Substitutions in a minibinder against ribosomal protein bS6

A protein surface that mixes hydrophobic and charged side chains poses a difficult chemical problem. A binder gains by shielding nonpolar groups from water, but it pays for every charge or backbone amide it buries without supplying a partner. The site here, made of strands, helices and loops on small ribosomal subunit protein bS6, is such a surface. All structures and outcomes below are computed rather than measured, so read each effect on binding as a prediction.

The target sequence is: MRHYEIILLIHPDCSEKLPIMIEKFKKLVIGYKGRIHRLEDWGRRQLAYSINKLHKAHYFLMNIEVPSNCIQDLSNTFRYDDLVIRNIIMHVKKSVTEISPMLKSKEDKLDKKDRVVVS

The starting 79-residue minibinder is: SELRERLIEELKKRGYKIKAIGDEFEVDDNYTVEAVYEEDGRLQVILVRKDVEAFIGGPTIDELVNMTVFVIEEILPSQ

Predicted structure:
Amino acid sequence: MRHYEIILLIHPDCSEKLPIMIEKFKKLVIGYKGRIHRLEDWGRRQLAYSINKLHKAHYFLMNIEVPSNCIQDLSNTFRYDDLVIRNIIMHVKKSVTEISPMLKSKEDKLDKKDRVVVS
Amino acid sequence: SELRERLIEELKKRGYKIKAIGDEFEVDDNYTVEAVYEEDGRLQVILVRKDVEAFIGGPTIDELVNMTVFVIEEILPSQ
Repeated sequence: MRHYEIILLIHPDCSEKLPIMIEKFKKLVIGYKGRIHRLEDWGRRQLAYSINKLHKAHYFLMNIEVPSNCIQDLSNTFRYDDLVIRNIIMHVKKSVTEISPMLKSKEDKLDKKDRVVVS
Repeated sequence: SELRERLIEELKKRGYKIKAIGDEFEVDDNYTVEAVYEEDGRLQVILVRKDVEAFIGGPTIDELVNMTVFVIEEILPSQ
């Protein structure tokens, strides 16, 4: 079991199909007895360069814990899905790198103790 | 390699500091990047930041350059 962060760039006009696509991906992860740690819908965002004449994409992030052969099946699923423009699969070396980013109290937790522990 | 040279060239154009280290190169002292050619002719970029290792695959050099820049700027921005 390894931790992966996956970013999908999805055709910007297909937001209505996103729940169905996500369910498909979740089902594949669960079939390998994997875990889904986080799902984030980042919405439509401007691309730094055009992809297939598109200037925007719908960004979706998945944090999962799966065996490596599950990642191969996910990769193939993304590659053959016409609505997935691009995919990026990242192996996270430190499973603890994700703590609740919204619970990070940078200013109010910038007291000297918390800064020393973090750095 | 041509992929490595194209990556370095594009990142320099965007203002990043590049430091070549053997087959790898560093970007802004934050990312380590390696261009890899697989046995079947497929291209891959391995991008390493302290907390993550990204494997970026694509069909062409142009696509891999664009994807790598996208990862550095939008997905794994420094600091």

Each design is made from, and compared with, the best sequence so far, which I call the template. Substitutions always refer to the binder. The first template is the starting sequence, which has no reliable modeled position on the target.

The first design combines R42M in strand 4 with E63D in helix 2, and it ranks about level with the template. It removes a positive charge and shortens an acidic side chain, but the binder's placement stays uncertain, leaving no contacts to interpret. Neither substitution is kept.

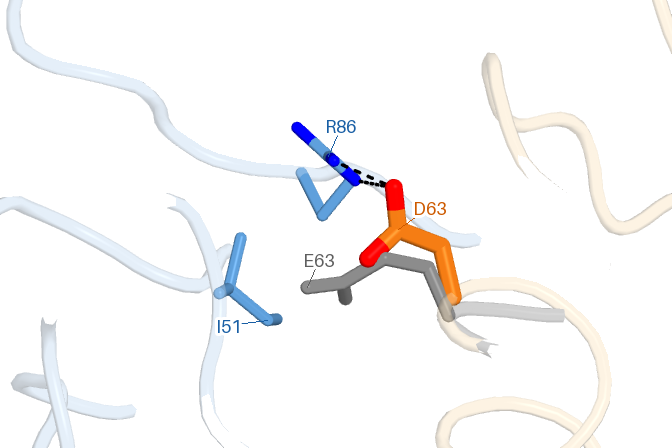
E63D near target I51 and R86, with the old binder laid onto the new pose, the old side chain gray, the new one orange and target residues blue. In every panel, a dashed line is a polar contact in that particular model; the text goes by what most predictions agree on, which may be fewer bonds.

With R42M, E63D and F70Y together, the design ranks lower. Since the first two were neutral as a pair, the added hydroxyl at position 70 in helix 2 is the likely cause, although no dependable pose shows why.

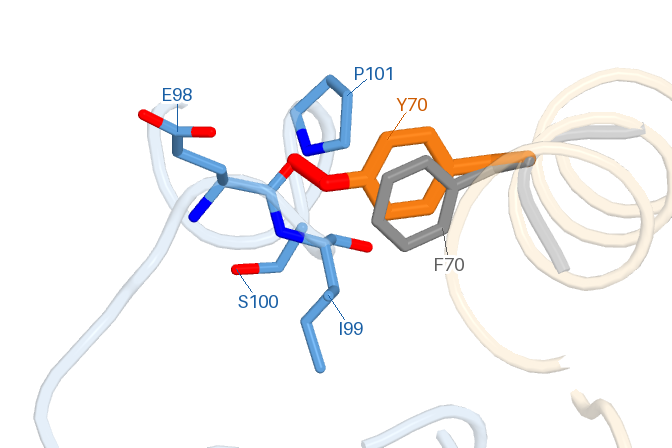
F70Y with target E98, I99, S100 and P101, the old binder overlaid on the new pose.

The combination of F55I, E63W and N66F is computed to be unfavorable. It takes an aromatic ring off strand 5 and puts two aromatic side chains on helix 2. The added nonpolar surface produces no settled complex, and the individual effects cannot be separated.

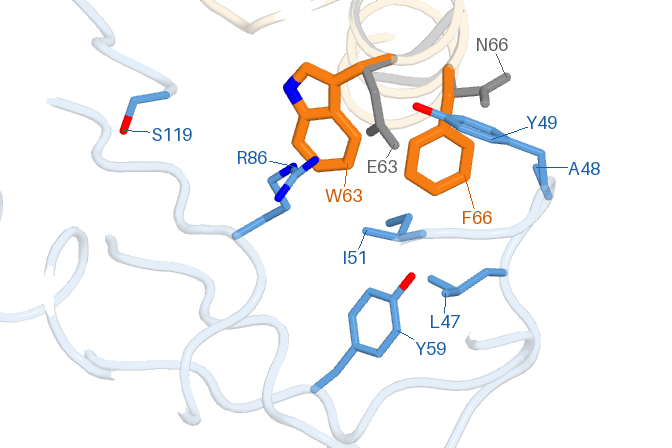
E63W and N66F with target residues including Y49, Y59 and R86, the old binder overlaid on the new pose.

A54I with F55E comes out behind in the prediction. These neighbors in strand 5 gain a branched side chain and a negative charge, respectively. Placement remains unreliable, so contacts offer no explanation.

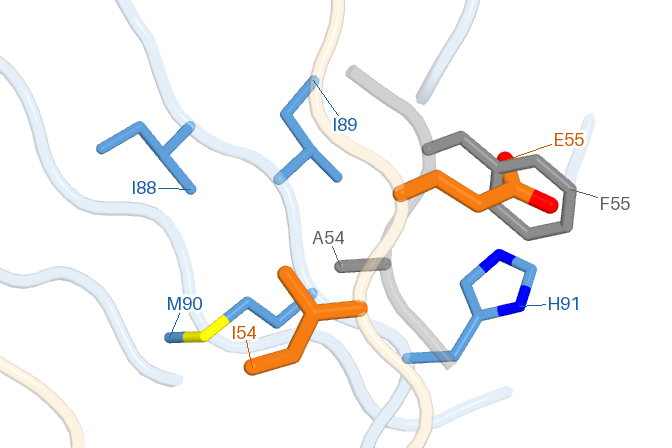
A54I and F55E beside target I88, I89, M90 and H91.

A design carrying D51W, V52A and N66M is predicted to bind more weakly. A loop acid becomes a bulky aromatic, the adjoining strand residue shrinks, and a helix 2 amide turns nonpolar. Again there is no trustworthy interface, and the starting sequence remains the template.

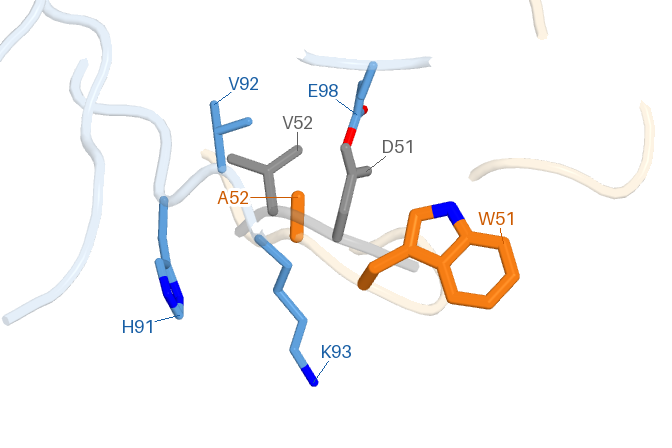
D51W and V52A near target H91, V92, K93 and E98, the old binder overlaid on the new pose.

Pairing F55Y with F70W is expected to enhance affinity. The binder now takes a well-defined position, with W70 in helix 2 resting against target Y59 and I88, and Y55 in strand 5 grazing target I89 and H91. The broad indole plausibly covers this patch better than phenylalanine can, but neither substitution is tested alone. Both enter the template.

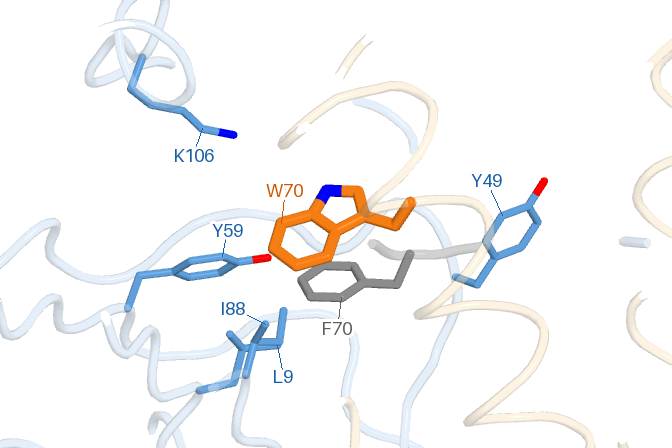
F70W among target L9, Y49, Y59, I88 and K106.

R42M plus T60S ranks lower than this new template, and the defined pose is lost. Binder R42 had been close to target R79, a like-charge pairing that methionine would remove, while loop residue T60 had no persistent target contact. Those contacts do not explain the decline, and the pair is dropped.

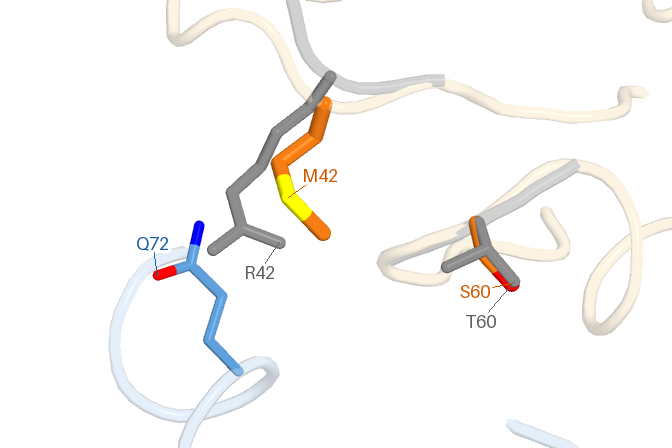
R42M and T60S with target Q72, the old binder overlaid on the new pose.

R42M and E63D, now on the template containing Y55 and W70, leave predicted binding essentially unchanged. M42 lies against target R79 without arginine's repulsion. D63 retains glutamate's packing and salt bridge with target R86 and adds a backbone hydrogen bond with target Y49. Elsewhere, binder R49 pairs with target E98, and binder D51 reaches target K94 and T97. Attractive new contacts need not add up to a better design, and the template stays.

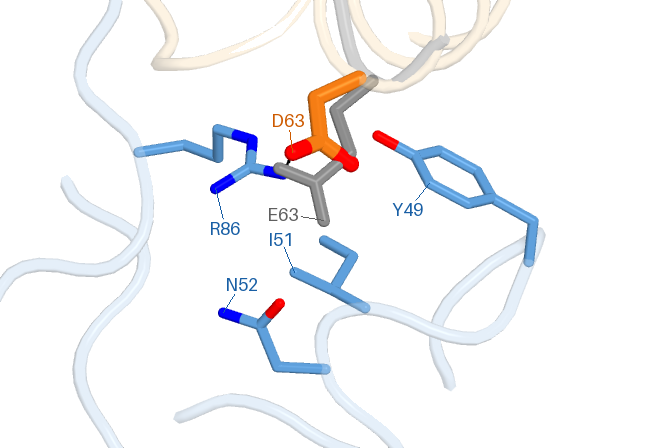
E63D beside target Y49, I51, N52 and R86.

The set R42E, I56R and I75M is computed to be strongly unfavorable, and the binder can no longer be placed reliably. In the template, I56 lightly touches target I88, and I75 in helix 2 nestles against target I7, M90 and M102. Putting a charge at 56 or changing the shape at 75 could disrupt this nonpolar region. Any attraction between E42 and target R79 fails to rescue the design.

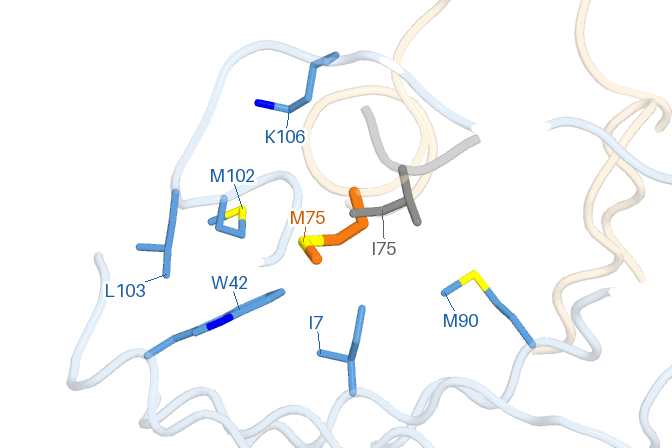
I75M with target I7, W42, M90, M102, L103 and K106.

Together, D40I, D51L and A54V are expected to reduce affinity. Beforehand, loop residue D40 has no lasting partner, D51 shares a main-chain hydrogen bond with target K93, and A54 brushes target I89 and M90. Afterward the pose is uncertain. Leucine could make the same backbone bond, so altered loop shape or crowding at 54 are possible explanations.

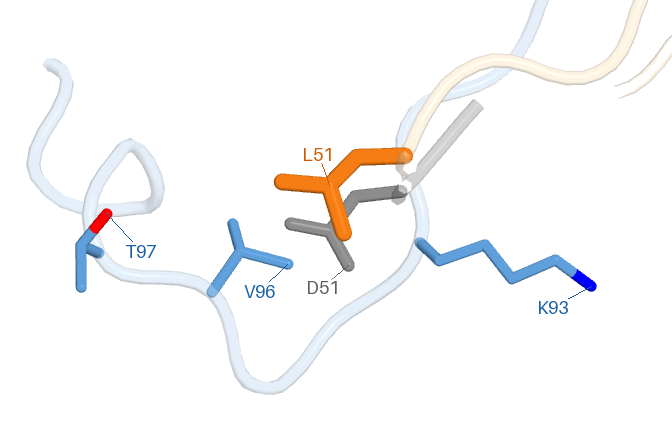
D51L near target K93, V96 and T97.

With R6K, E39K and G57P, the design is predicted to bind much more tightly. P57 in strand 5 meets target N87, where glycine had no steady contact, and binder M67 gains packing against target Y49. Positions 6 in helix 1 and 39 in strand 3 have no regular target partner before or after. Proline is the tempting explanation, since it adds surface and restricts a flexible backbone, but its effect is not isolated. All three are carried forward.

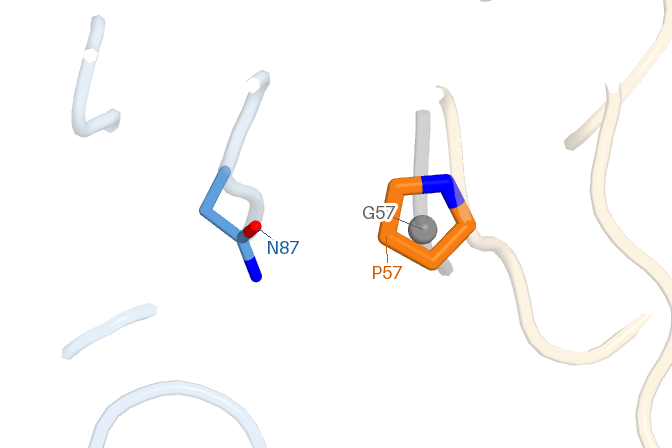
G57P next to target N87.

P59D with E63D comes out about even in the prediction. Loop position 59 trades packing against target R86 for a salt bridge to it, while D63 keeps its own bridge to R86 and hydrogen-bonds to target Y49. Contacts appear with target K93 and M102, but binder Y55 loses its packing against target I89, as does binder R42 against target R79. The gains and losses may cancel, and the template is retained.

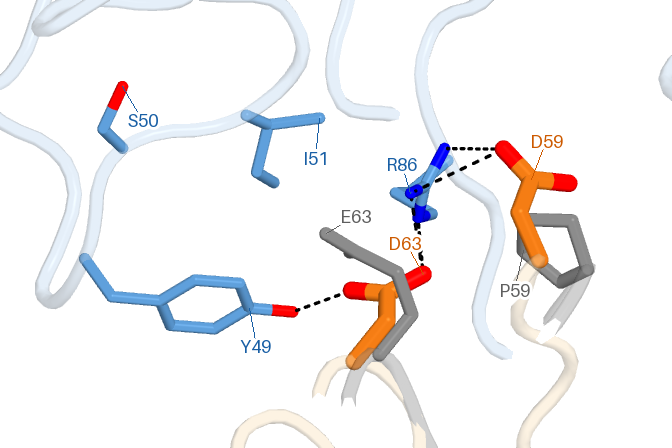
E63D and P59D with target Y49, S50, I51 and R86.

The design with P59E, I75Q and L76W ranks lower. E59 forms a salt bridge to target R86, but Q75 gives up target M90 and M102, touching target I7 and W42. In the following loop, W76 loses leucine's contact with M90. The binder shifts, and although its P77 reaches M90, its V52 and Y55 lose their packing on target M90 and I89, respectively. Poorer coverage of this hydrophobic patch probably outweighs the new ion pair.

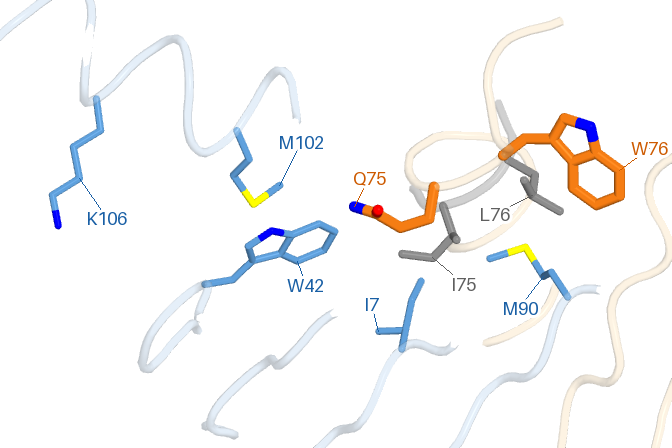
I75Q and L76W among target I7, W42, M90, M102 and K106.

D51E and A54L put the design far behind in the prediction, with no dependable pose. The template's A54 sits against target M90, where leucine may be too large. Its D51 bonds through the backbone to target K93 and lies near the like charge of target E98, a repulsion that glutamate could preserve. Either substitution might be responsible.

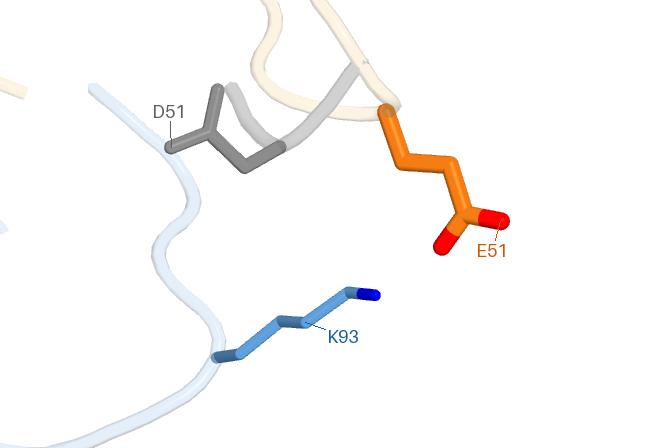
D51E beside target K93, the old binder overlaid on the new pose.

Combining R42E with D51Q is expected to reduce affinity sharply. On paper it relieves two repulsions, binder R42 with target R79 and binder D51 with target E98, yet the model loses its defined pose. R42 also packs against R79, and D51 bonds to the backbone of target K93, so these residues may matter for more than charge. The contacts leave the cause unresolved.

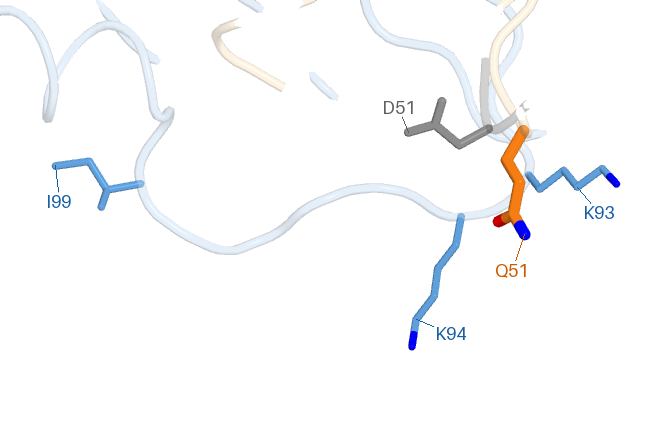
D51Q near target K93, K94 and I99.

P59D with I72M is predicted to bind much more tightly, and both join the template. The binder shifts, and position 59 leaves target R86 to form a salt bridge with target R79. Binder W70 now rests against R86, Y55 against target H91, and R42 hydrogen-bonds to target S75. The bridges from binder D40 to R79 and binder E63 to R86 disappear, as does the repulsion between binder D51 and target E98. Position 72 in helix 2 makes no steady target contact in either form. Because P59D was neutral alongside E63D, aspartate cannot take sole credit, and M72 may help by changing how the helix sits.

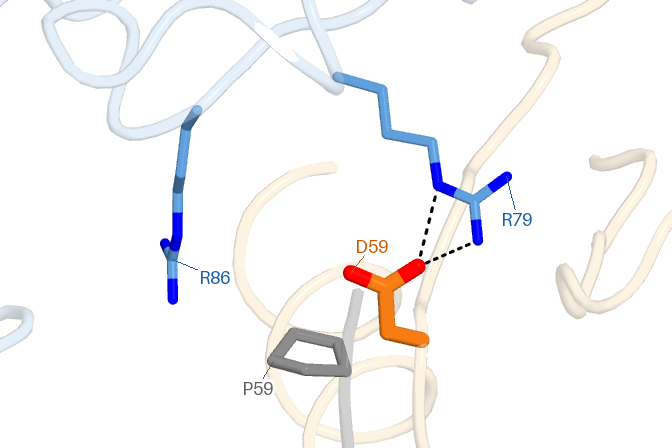
P59D with target R79 and R86.

That design is the best overall and ranks far above the start. It carries R6K, E39K, F55Y, G57P, P59D, F70W and I72M, and its interface is modeled with confidence.

Its sequence is: SELREKLIEELKKRGYKIKAIGDEFEVDDNYTVEAVYEKDGRLQVILVRKDVEAYIPGDTIDELVNMTVWVMEEILPSQ

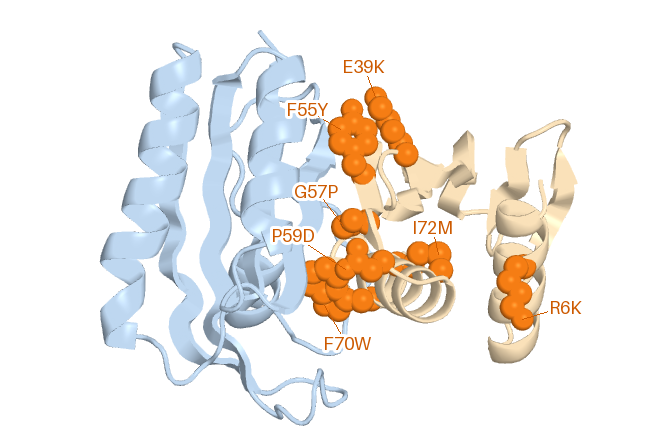
The whole final complex, with the target pale blue, the binder pale orange and side chains that differ from the start as orange spheres.

The predictions favor a binder that pairs a strand with the target and covers the neighboring hydrophobic surface. Binder E53 and Y55 make backbone hydrogen bonds with target H91 and I89. Aliphatic side chains at binder V52, A54, I56, V71, I75 and L76 cover the patch centered on target I88 and M90. Aromatics suit positions 55 and 70, with tyrosine against target Y4, I89 and H91 and tryptophan against target L9, R86 and I88, while binder M67 also leans on R86. On the polar side, the favored arrangement has an acid at 59 facing target R79, with binder R42 bonded to target S75. Proline at 57 and methionine at 72 are worth keeping, since each arrives with a large predicted gain.

The predictions disfavor designs that enlarge binder A54, replace D51, put charge at 55 or 56, reverse the charge at 42, or exchange I75 and L76. Those changes always come with others, so they are warnings rather than isolated effects. Overall, the models favor preserving strand pairing and nonpolar fit over removing every apparent repulsion or adding every available salt bridge.